Client: This site on the molybdopterin synthase sulfur carrier subunit from Prolixibacteraceae mixes aromatic and aliphatic side chains with charged and polar ones. How can an antibody Fv cover the greasy parts while satisfying their polar neighbors?

The target sequence is: MESTIQVTCFAGLKKYFAGELTLNLVLPTAYENVLEEMKRINPEATEILDSCRIAACQTFVPLKSLMTSDEPIFIVPPSSGG

The starting Fv is: VH: QVQLVQSGAEVKKPGSSVKVSCKASGYTLDLVFTHWVRQAPGQGLEWIGYIDAGRDYAEYNQKFKDKATITADESTNTAYMELSSLRSEDTAVYYCARGIFYILYWGQGTLVTVSS VL: DIQMTQSPSTLSASVGDRVTITCSASSSVKYLHWYQQKPGKAPKLLIYTTTKLFSGVPARFSGSGSGTEFTLTISSLQPDDFATYYCHQHKFSSQTFGQGTKVEVK

Predicted structure:
């Protein structure tokens, strides 16, 4: 079943995407597939997306774990500092 | 249930140091950031910094960069904040708190009193 | 660092009043949050991301604003709402609280 996923982008990702965007994905799917869809939308973001973590419900999630609900998610690039 | 339990109140002399602990339960520290925030008596909240335990990386408010050291021990699921060269102005309640984009869960606070 | 200035510092109000608290930033802010704190207790999240009401927070609370100017509104003050309110700007590498606004009984 295809679901509409709310995605928030932070920091350097805003060079490649709006701060908030929506994706259409069939759930369940691995969280890493969110990043793969974002790469398809803007291939220039591939390198930064390869270094990102995903947060859902205020926790970082393993990229190979399954996204089973359409709750909002956040794409978190590495900190620029230290 | 998510819980952060901090070490007990401390009374310290000027020039000494203190290490406050923050034991997390109901989650593992590598899943979140752990923040430290202080509040002097009758004053507002001041953000000290956070630790990204999953990347072993701490970020500090510039004001506290030479005062505070934030660490985490993943084996005991406990975050720490050490304050050095204590002065009377460092008297405050110190909170640890959990969050990534906003702070949601707070510890009970640890009163550190610096007096001669 | 971004400086956050709240106005007013203290506000006297009666039950039923509409209360408005403002938060001004020294430069543009994207992620602004509001917290409530009662004496002797840790702060509690009310509003995240400028406008979003946190789960379990009464609907009389609302947030608005963008850029450098932000507002927390309590549409009809209740006895439980006498407290100190803080705005909070969040970036991963930099976070700042406003100095606080105490809402007290008139």
């Amino acid at each position: 079943m295809e679901s509409t996923i709310q995605v928030t982008c932070f920091a350097g990702l805003k060079k490649y995407f709006a701060g908030e965007l929506t994706l259409n994905l069939v759930l369940p799917t691995a969280y890493e597939n969110v990043l793969e869809e974002m790469k398809r939308i803007n291939p220039e973001a591939t390198e930064i997306l390869d270094s990102c973590r995903i947060a859902a419900c205020q926790t970082f999630v393993p990229l190979k774990s399954l996204m089973t609900s359409d709750e909002p998610i956040f794409i978190v690039p590495p900190s620029s500092g230290g | 249930q998510v819980q952060l339990v901090q070490s007990g109140a401390e009374v310290k002399k000027p020039g000494s140091s203190v290490k406050v602990s923050c034991k997390a339960s109901g989650y593992t520290l590598d899943l979140v950031f752990t923040h430290w925030v202080r509040q002097a008596p009758g004053q507002g909240l001041e953000w000290i910094g956070y630790i990204d335990a999953g990347r072993d990386y701490a970020e500090y408010n510039q004001k506290f960069k030479d005062k505070a050291t934030i660490t985490a021990d993943e084996s005991t699921n406990t975050a720490y904040m050490e304050l050095s060269s204590l002065r009377s102005e460092d008297t405050a309640v110190y909170y640890c708190a959990r969050g990534i984009f906003y702070i949601l869960y707070w510890g009970q606070g640890t009163l550190v009193t610096v007096s001669s | 660092d971004i400086q956050m200035t709240q106005s007013p510092s203290t506000l006297s109000a009666s039950v039923g009043d509409r209360v408005t608290i403002t938060c001004s930033a020294s430069s543009s802010v994207k992620y602004l949050h509001w917290y409530q704190q009662k004496p002797g207790k840790a702060p509690k999240l009310l509003i995240y991301t400028t406008t979003k009401l946190f789960s379990g927070v009464p609907a009389r609370f609302s947030g608005s604003g963008s850029g450098t100017e932000f507002t927390l509104t309590i549409s009809s003050l209740q006895p439980d709402d006498f407290a100190t309110y803080y705005c909070h700007q969040h970036k991963f590498s930099s976070q700042t609280f406003g100095q606080g606004t105490k809402v007290e009984v008139k």

Consultant: We can follow that through the variants, each compared with the reference, the best design so far. All structures and outcomes, whether gains, losses or ties, are computational predictions rather than measurements. HC and LC denote the antibody's heavy and light chains, and numbering is sequential along each chain.

Client: Take LC tyrosine 31 to tryptophan with LC lysine 91 to leucine. Tyr31, in the first LC loop, rests on target Phe10; Lys91, in the third, has no lasting contact.

Consultant: The pair is expected to help and becomes the reference. Trp31 reaches both Phe10 and Phe74 of the target, Leu91 stays unengaged, and LC Lys30 gains a salt bridge to target Glu20. The broader ring probably covers more aromatic surface, though neither replacement is tested alone.

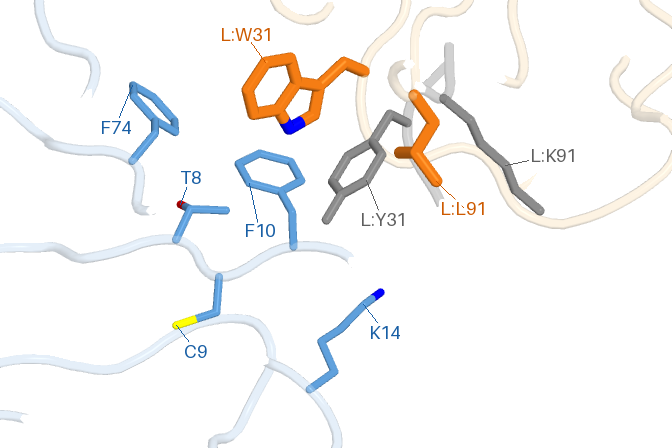
LC tyrosine 31 to tryptophan and lysine 91 to leucine near target Phe10, Lys14 and Phe74, with old side chains gray, new ones orange and target residues blue. Each close-up shows one of several predicted models, with close polar atoms joined by dashes; the description keeps to bonds found in a majority of the models.

Client: What about HC arginine 55 to lysine with HC glycine 99 to alanine? Arg55, in the second HC loop, hydrogen-bonds to the target's Ser51 backbone and lies against Arg53 despite their like charges. Gly99, in the third, grazes target Gln58.

Consultant: The calculation strongly disfavors this. Lys55 only brushes Arg53 and Ala99 loses contact, although HC Leu31 gains a backbone hydrogen bond to target Thr59. Lysine may keep the repulsion without arginine's compensating contacts.

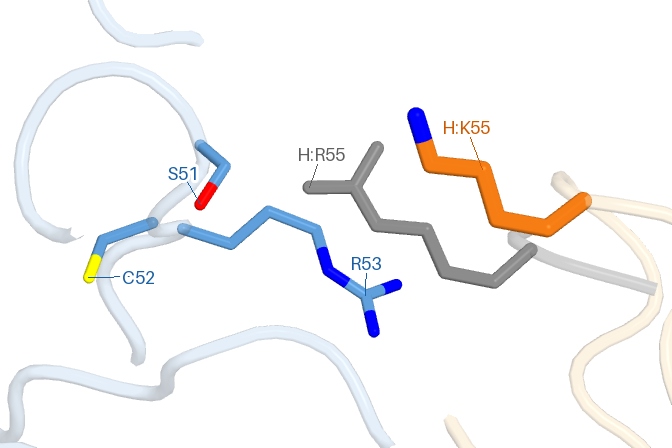
HC arginine 55 to lysine beside target Ser51 and Arg53.

Client: And HC arginine 55 to tryptophan with HC phenylalanine 101 to lysine? Phe101, in the third loop, touches target Phe10, Ala55 and Phe74, with a backbone hydrogen bond to Gln58.

Consultant: That is expected to hurt badly. Trp55 meets target Arg53, Pro77 and Pro78 but drops the Ser51 bond. Lys101 retains only Phe74 and the Gln58 bond, and a charge probably suits this hydrophobic patch poorly.

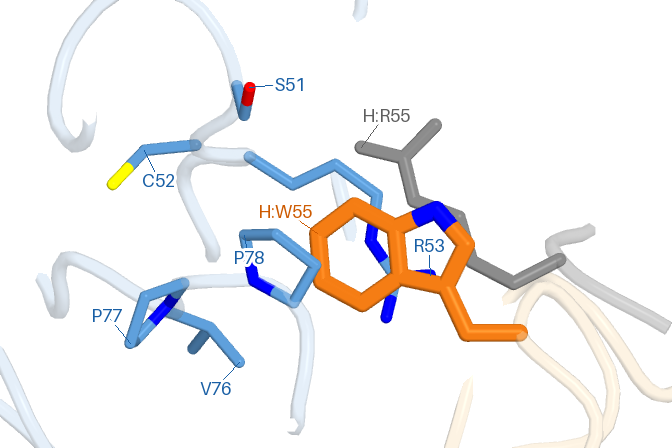
HC arginine 55 to tryptophan near target Arg53, Pro77 and Pro78.

Client: Suppose we combine HC arginine 55 to methionine with LC tryptophan 31 to tyrosine, changing the ring that spans target Phe10 and Phe74.

Consultant: This variant is disfavored. Met55 touches target Arg53 and Pro78 without bonding to Ser51, while Tyr31 leaves both phenylalanines for Thr8. Lost aromatic contact is a plausible cause, but so is the missing hydrogen bond.

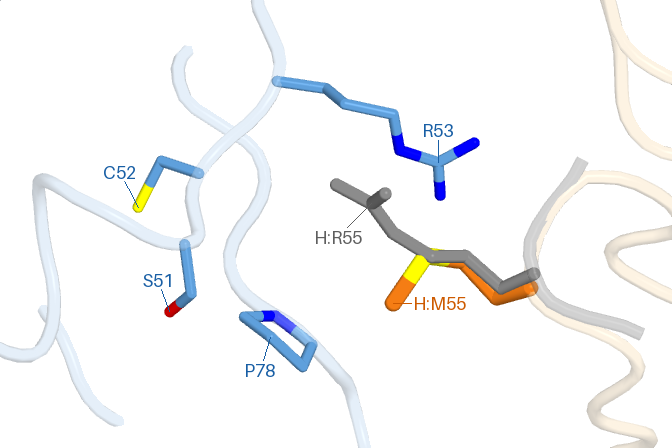
HC arginine 55 to methionine near target Ser51, Arg53 and Pro78.

Client: How about HC tyrosine 57 to tryptophan with LC phenylalanine 92 to histidine? Tyr57 lies on target Ser79, and Phe92, in the third LC loop, on Phe10 and Val76.

Consultant: The calculation weighs heavily against it. Trp57 keeps Ser79 and adds target Gly82, but His92 trades both hydrophobic partners for Ala11. A smaller, more polar ring seems a poor cover for that patch.

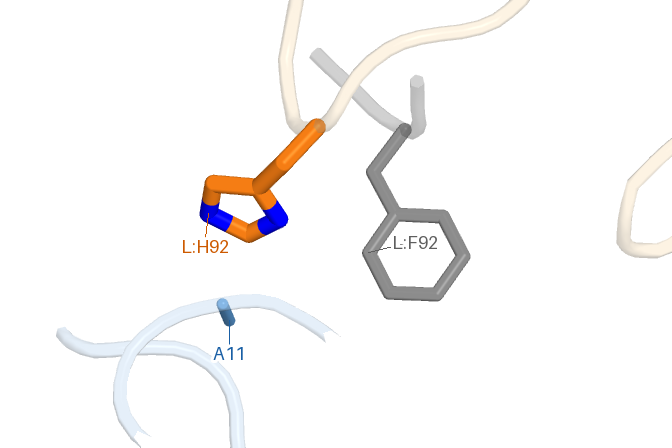
LC phenylalanine 92 to histidine near target Ala11, with the old binder laid onto the new pose.

Client: Consider HC leucine 31 to threonine with HC phenylalanine 101 to leucine. Leu31, in the first loop, pairs backbone to backbone with target Phe60; Phe101 covers the patch around Phe10.

Consultant: Together they are expected to hurt. Thr31 keeps the pairing and adds a backbone hydrogen bond to target Thr59. Leu101 holds Phe74 and Gln58 but loses Phe10 and Ala55, the latter now touched by HC Ile100. Hydrophobicity without the ring's reach may be insufficient.

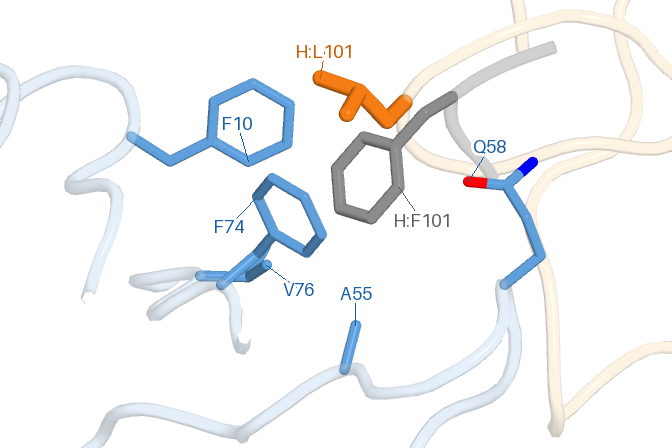
HC phenylalanine 101 to leucine among target Phe10, Ala55, Gln58 and Phe74.

Client: What of HC arginine 98 to lysine with HC tyrosine 102 to leucine? Arg98 skims target Gln58 and Thr59; Tyr102 leans on Gln58 and makes a backbone hydrogen bond to it.

Consultant: They are disfavored. Lys98 makes no lasting contact, Leu102 preserves both Gln58 interactions, and HC Leu104 joins in there. HC Phe101 loses target Ala55, so the loop may sit less snugly.

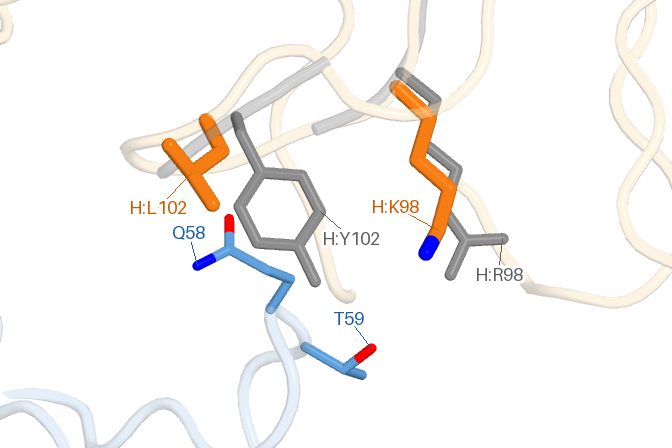
HC tyrosine 102 to leucine and arginine 98 to lysine near target Gln58 and Thr59.

Client: Then HC glycine 99 to glutamine with LC phenylalanine 92 to isoleucine? Those are the residues by target Gln58 and on Phe10 and Val76, respectively.

Consultant: Expect this to hurt greatly. The calculation finds no reliable binding arrangement, so there are no contacts to interpret. Crowding at the glycine or loss of the ring could be responsible.

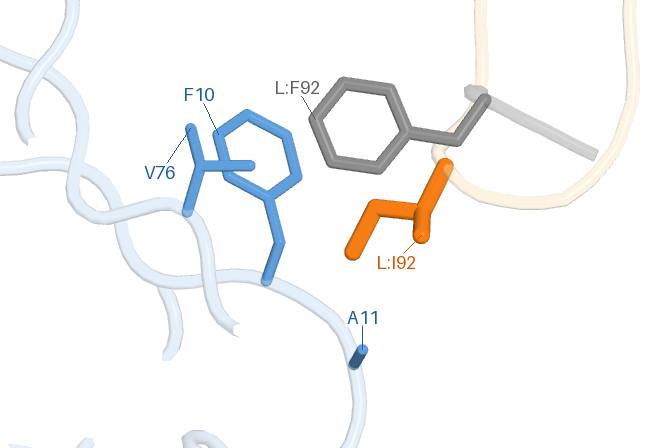
LC phenylalanine 92 to isoleucine near target Phe10 and Val76, with the variant laid onto the earlier pose.

Client: Take HC aspartate 30 to serine with HC phenylalanine 101 to histidine. Asp30 just brushes target Arg53 and Phe60, while Phe101 sits against Phe10, Ala55 and Phe74.

Consultant: The calculation disfavors the combination. Ser30 stays peripheral, His101 keeps only Phe74, and LC Trp31 also loses target Phe10. The polar ring apparently holds this hydrophobic cluster together less well.

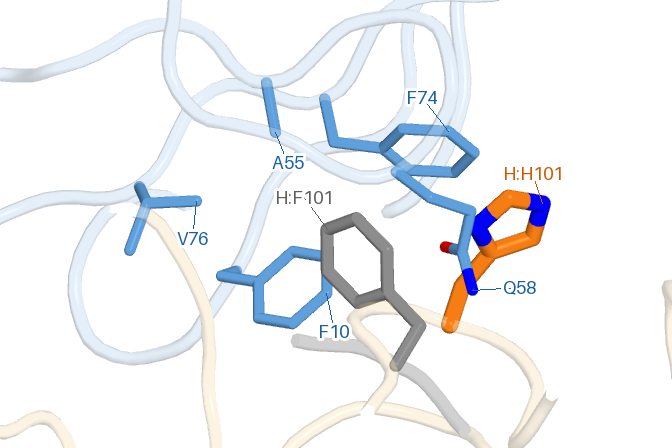
HC phenylalanine 101 to histidine near target Phe10, Ala55 and Phe74.

Client: What happens with HC glycine 54 to phenylalanine and LC histidine 90 to glycine? Gly54 grazes target Arg53; His90 has no persistent partner on the target.

Consultant: This is favored, and both carry into the new reference. Phe54 lies against Arg53, possibly in a cation–pi interaction. Gly90 makes no contact, but neighboring LC Leu91 now reaches target Phe10. These gains seem to outweigh HC Arg55 losing its Ser51 bond and Arg53 packing, and HC Tyr57 loosening from Ser79.

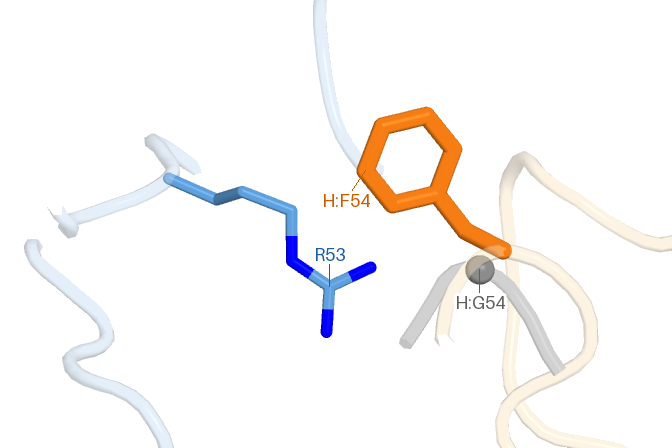
HC glycine 54 to phenylalanine beside target Arg53.

Client: And HC leucine 31 to phenylalanine with HC aspartate 52 to tyrosine? Leu31 has the backbone pairing with target Phe60, and Asp52 forms a salt bridge with Arg53.

Consultant: That is strongly disfavored, with no trustworthy placement on the target. Removing the arginine's counter-charge is a reasonable suspect, though added bulk at either position could matter.

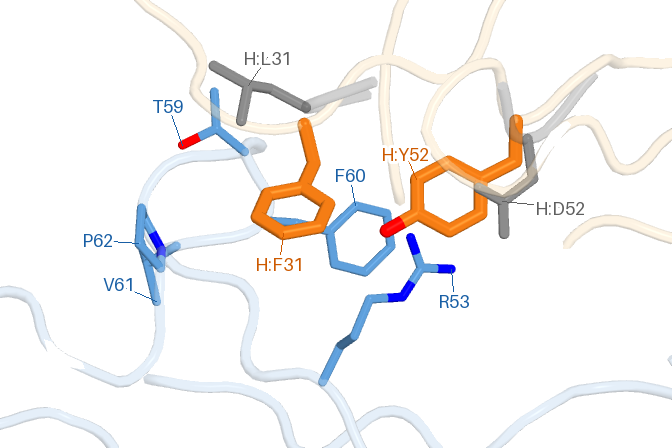
HC leucine 31 to phenylalanine and aspartate 52 to tyrosine near target Arg53 and Phe60, with the variant laid onto the earlier pose.

Client: How about HC aspartate 30 to glutamate with HC tyrosine 57 to phenylalanine? Asp30 now lacks a stable contact, and Tyr57 only skims target Ser79 and Ser80.

Consultant: The expected effect is about neutral, so the reference stays. Neither new residue engages the target, which suggests these edge positions tolerate conservative changes.

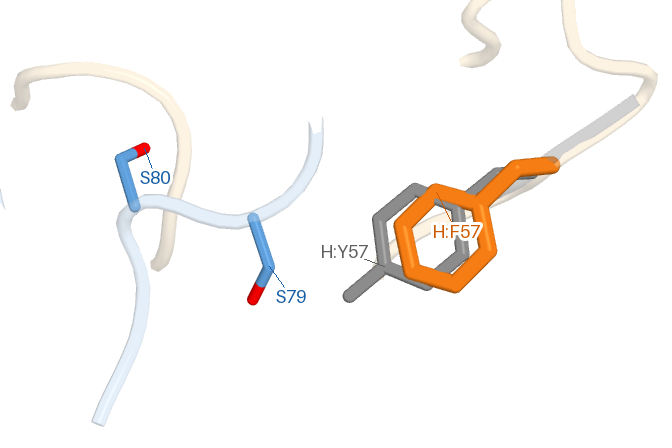
HC tyrosine 57 to phenylalanine near target Ser79 and Ser80.

Client: Consider HC phenylalanine 101 to methionine with HC tyrosine 102 to histidine. Phe101 now touches target Phe10, Ala55, Phe74 and Val76, and both residues bond to Gln58.

Consultant: They are expected to hurt considerably. The binder shifts: Met101 meets target Cys57, Pro72 and Phe74, His102 meets Cys57 and Gln58, and LC Trp31 abandons both phenylalanines for Pro72. The original rings probably help hold the loop in register.

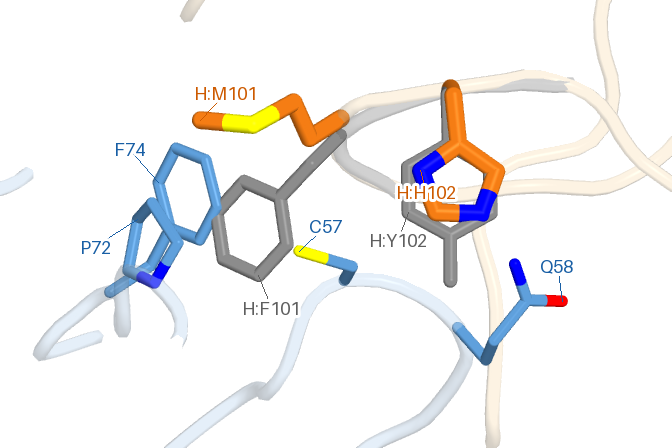
HC phenylalanine 101 to methionine and tyrosine 102 to histidine near target Cys57, Gln58, Pro72 and Phe74, with the old binder laid onto the new pose.

Client: What about HC phenylalanine 33 to leucine with HC isoleucine 100 to leucine? Phe33 rests on target Phe60, and Ile100 lies along Gln58, Thr59 and Phe60.

Consultant: The calculation disfavors them. Leu100 keeps the same partners, but Leu33 scarcely reaches Phe60, pointing to lost ring-to-ring contact as the likelier cost.

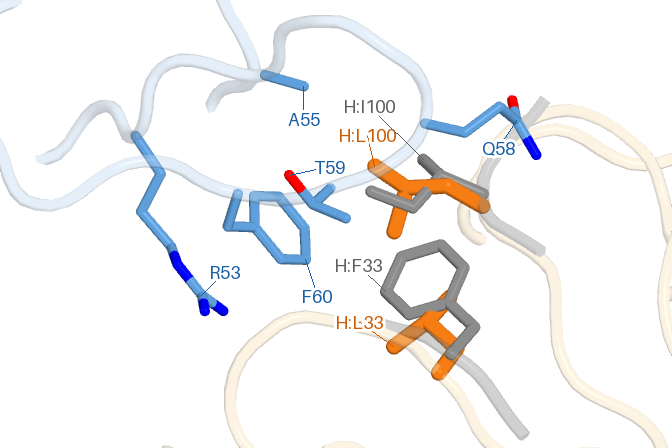
HC isoleucine 100 to leucine and phenylalanine 33 to leucine near target Gln58, Thr59 and Phe60.

Client: And HC phenylalanine 33 to histidine alone, at that same contact with target Phe60?

Consultant: It is expected to hurt. His33 still touches Phe60, and HC Asp30 and Arg55 even gain hydrogen bonds to target Arg53 and Ser51, respectively. The contacts don't explain the loss; perhaps Phe60 prefers a less polar partner.

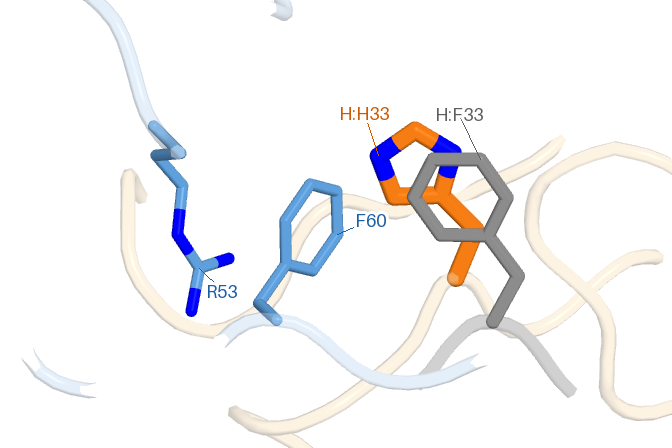
HC phenylalanine 33 to histidine near target Arg53 and Phe60.

Client: Take LC valine 29 to serine. This first-loop valine has no regular contact with the target.

Consultant: The replacement is favored and enters the reference. Ser29 doesn't engage the target either, though HC Arg55 regains packing against target Arg53. That distant change offers no clear explanation.

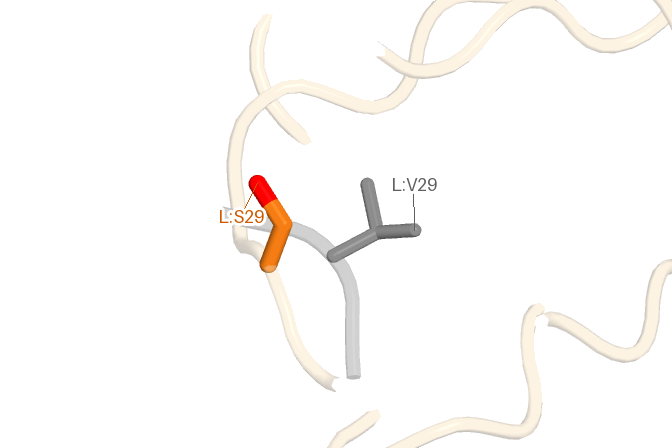
LC valine 29 to serine, with no target residue close enough to draw.

Client: What of HC valine 32 to phenylalanine with HC phenylalanine 33 to methionine? They touch target Thr59 and Phe60, respectively.

Consultant: The calculation disfavors this by a wide margin. Both contacts persist and hydrogen bonds appear nearby, so the contacts leave it unexplained. Phe32 may crowd the loop, or methionine may imitate the ring poorly.

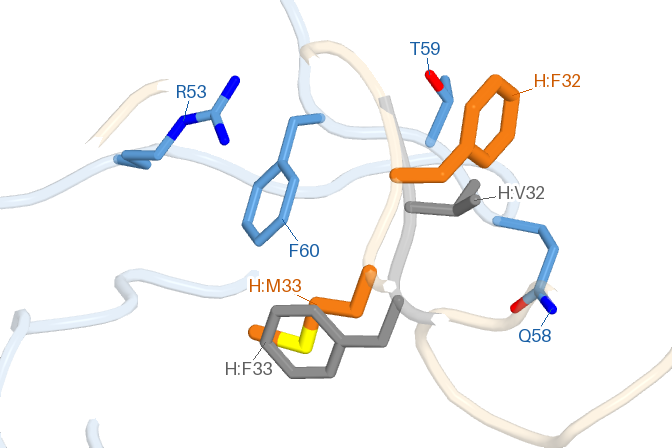
HC valine 32 to phenylalanine and phenylalanine 33 to methionine near target Thr59 and Phe60.

Client: And HC arginine 55 to glutamate with HC tyrosine 57 to lysine? Arg55 now touches target Arg53 and Pro78 and hydrogen-bonds to Ser79, which Tyr57 grazes.

Consultant: These are expected to help, and both are kept. Glu55 forms a salt bridge with Arg53, retains Pro78, and bonds to Ser79's side chain and backbone. Lys57 remains marginal. Turning repulsion into attraction is the likely reason, and lysine, tryptophan and methionine offered no such counter-charge.

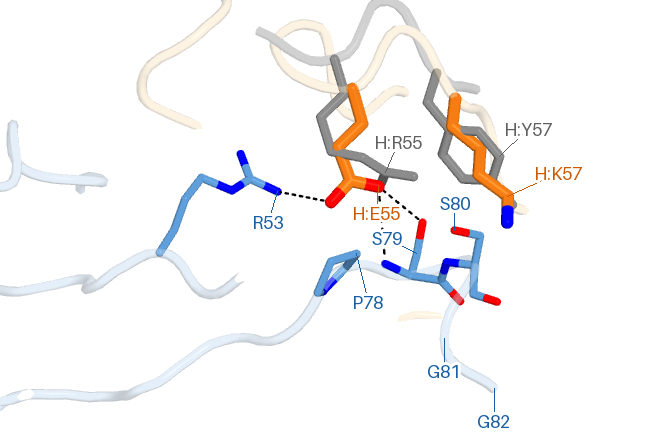
HC arginine 55 to glutamate and tyrosine 57 to lysine near target Arg53, Pro78 and Ser79.

Client: Which design is best overall?

Consultant: That last variant, strongly favored over the start and with a confidently predicted interface. It carries HC Phe54, Glu55 and Lys57, and LC Ser29, Trp31, Gly90 and Leu91.

Its sequence is: VH: QVQLVQSGAEVKKPGSSVKVSCKASGYTLDLVFTHWVRQAPGQGLEWIGYIDAFEDKAEYNQKFKDKATITADESTNTAYMELSSLRSEDTAVYYCARGIFYILYWGQGTLVTVSS VL: DIQMTQSPSTLSASVGDRVTITCSASSSSKWLHWYQQKPGKAPKLLIYTTTKLFSGVPARFSGSGSGTEFTLTISSLQPDDFATYYCHQGLFSSQTFGQGTKVEVK

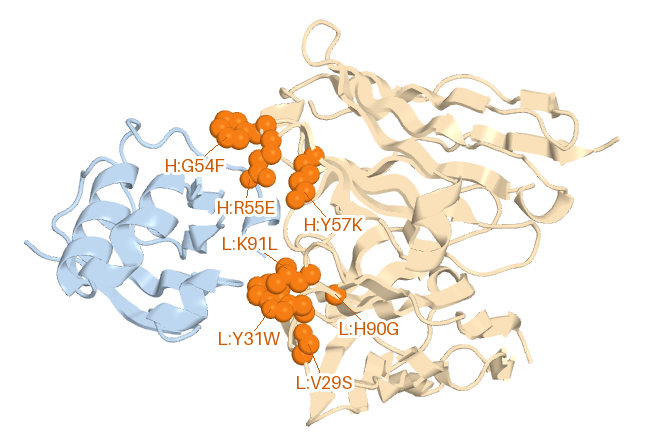
The whole final complex, with the target pale blue, the binder pale orange and side chains that differ from the start as orange spheres.

Client: So what does this target want from a binder?

Consultant: The predictions favor large, hydrophobic rings on the target patch of Phe10, Ala55, Phe74 and Val76, supplied by HC Phe101, LC Trp31 and LC Phe92, with LC Leu91 alongside. Along target Gln58 to Phe60, they favor keeping HC Val32, Phe33, Ile100 and Tyr102, plus the backbone pairing of HC Leu31. Around target Arg53, they favor acids at HC positions 52 and 55 and a ring at 54, while LC Lys30 complements target Glu20.

They argue against polar, charged or aliphatic substitutes for the central phenylalanines, against enlarging HC Gly99, and against leaving Arg53 without acidic partners. Most of these lessons come from paired replacements, so individual contributions remain inferences.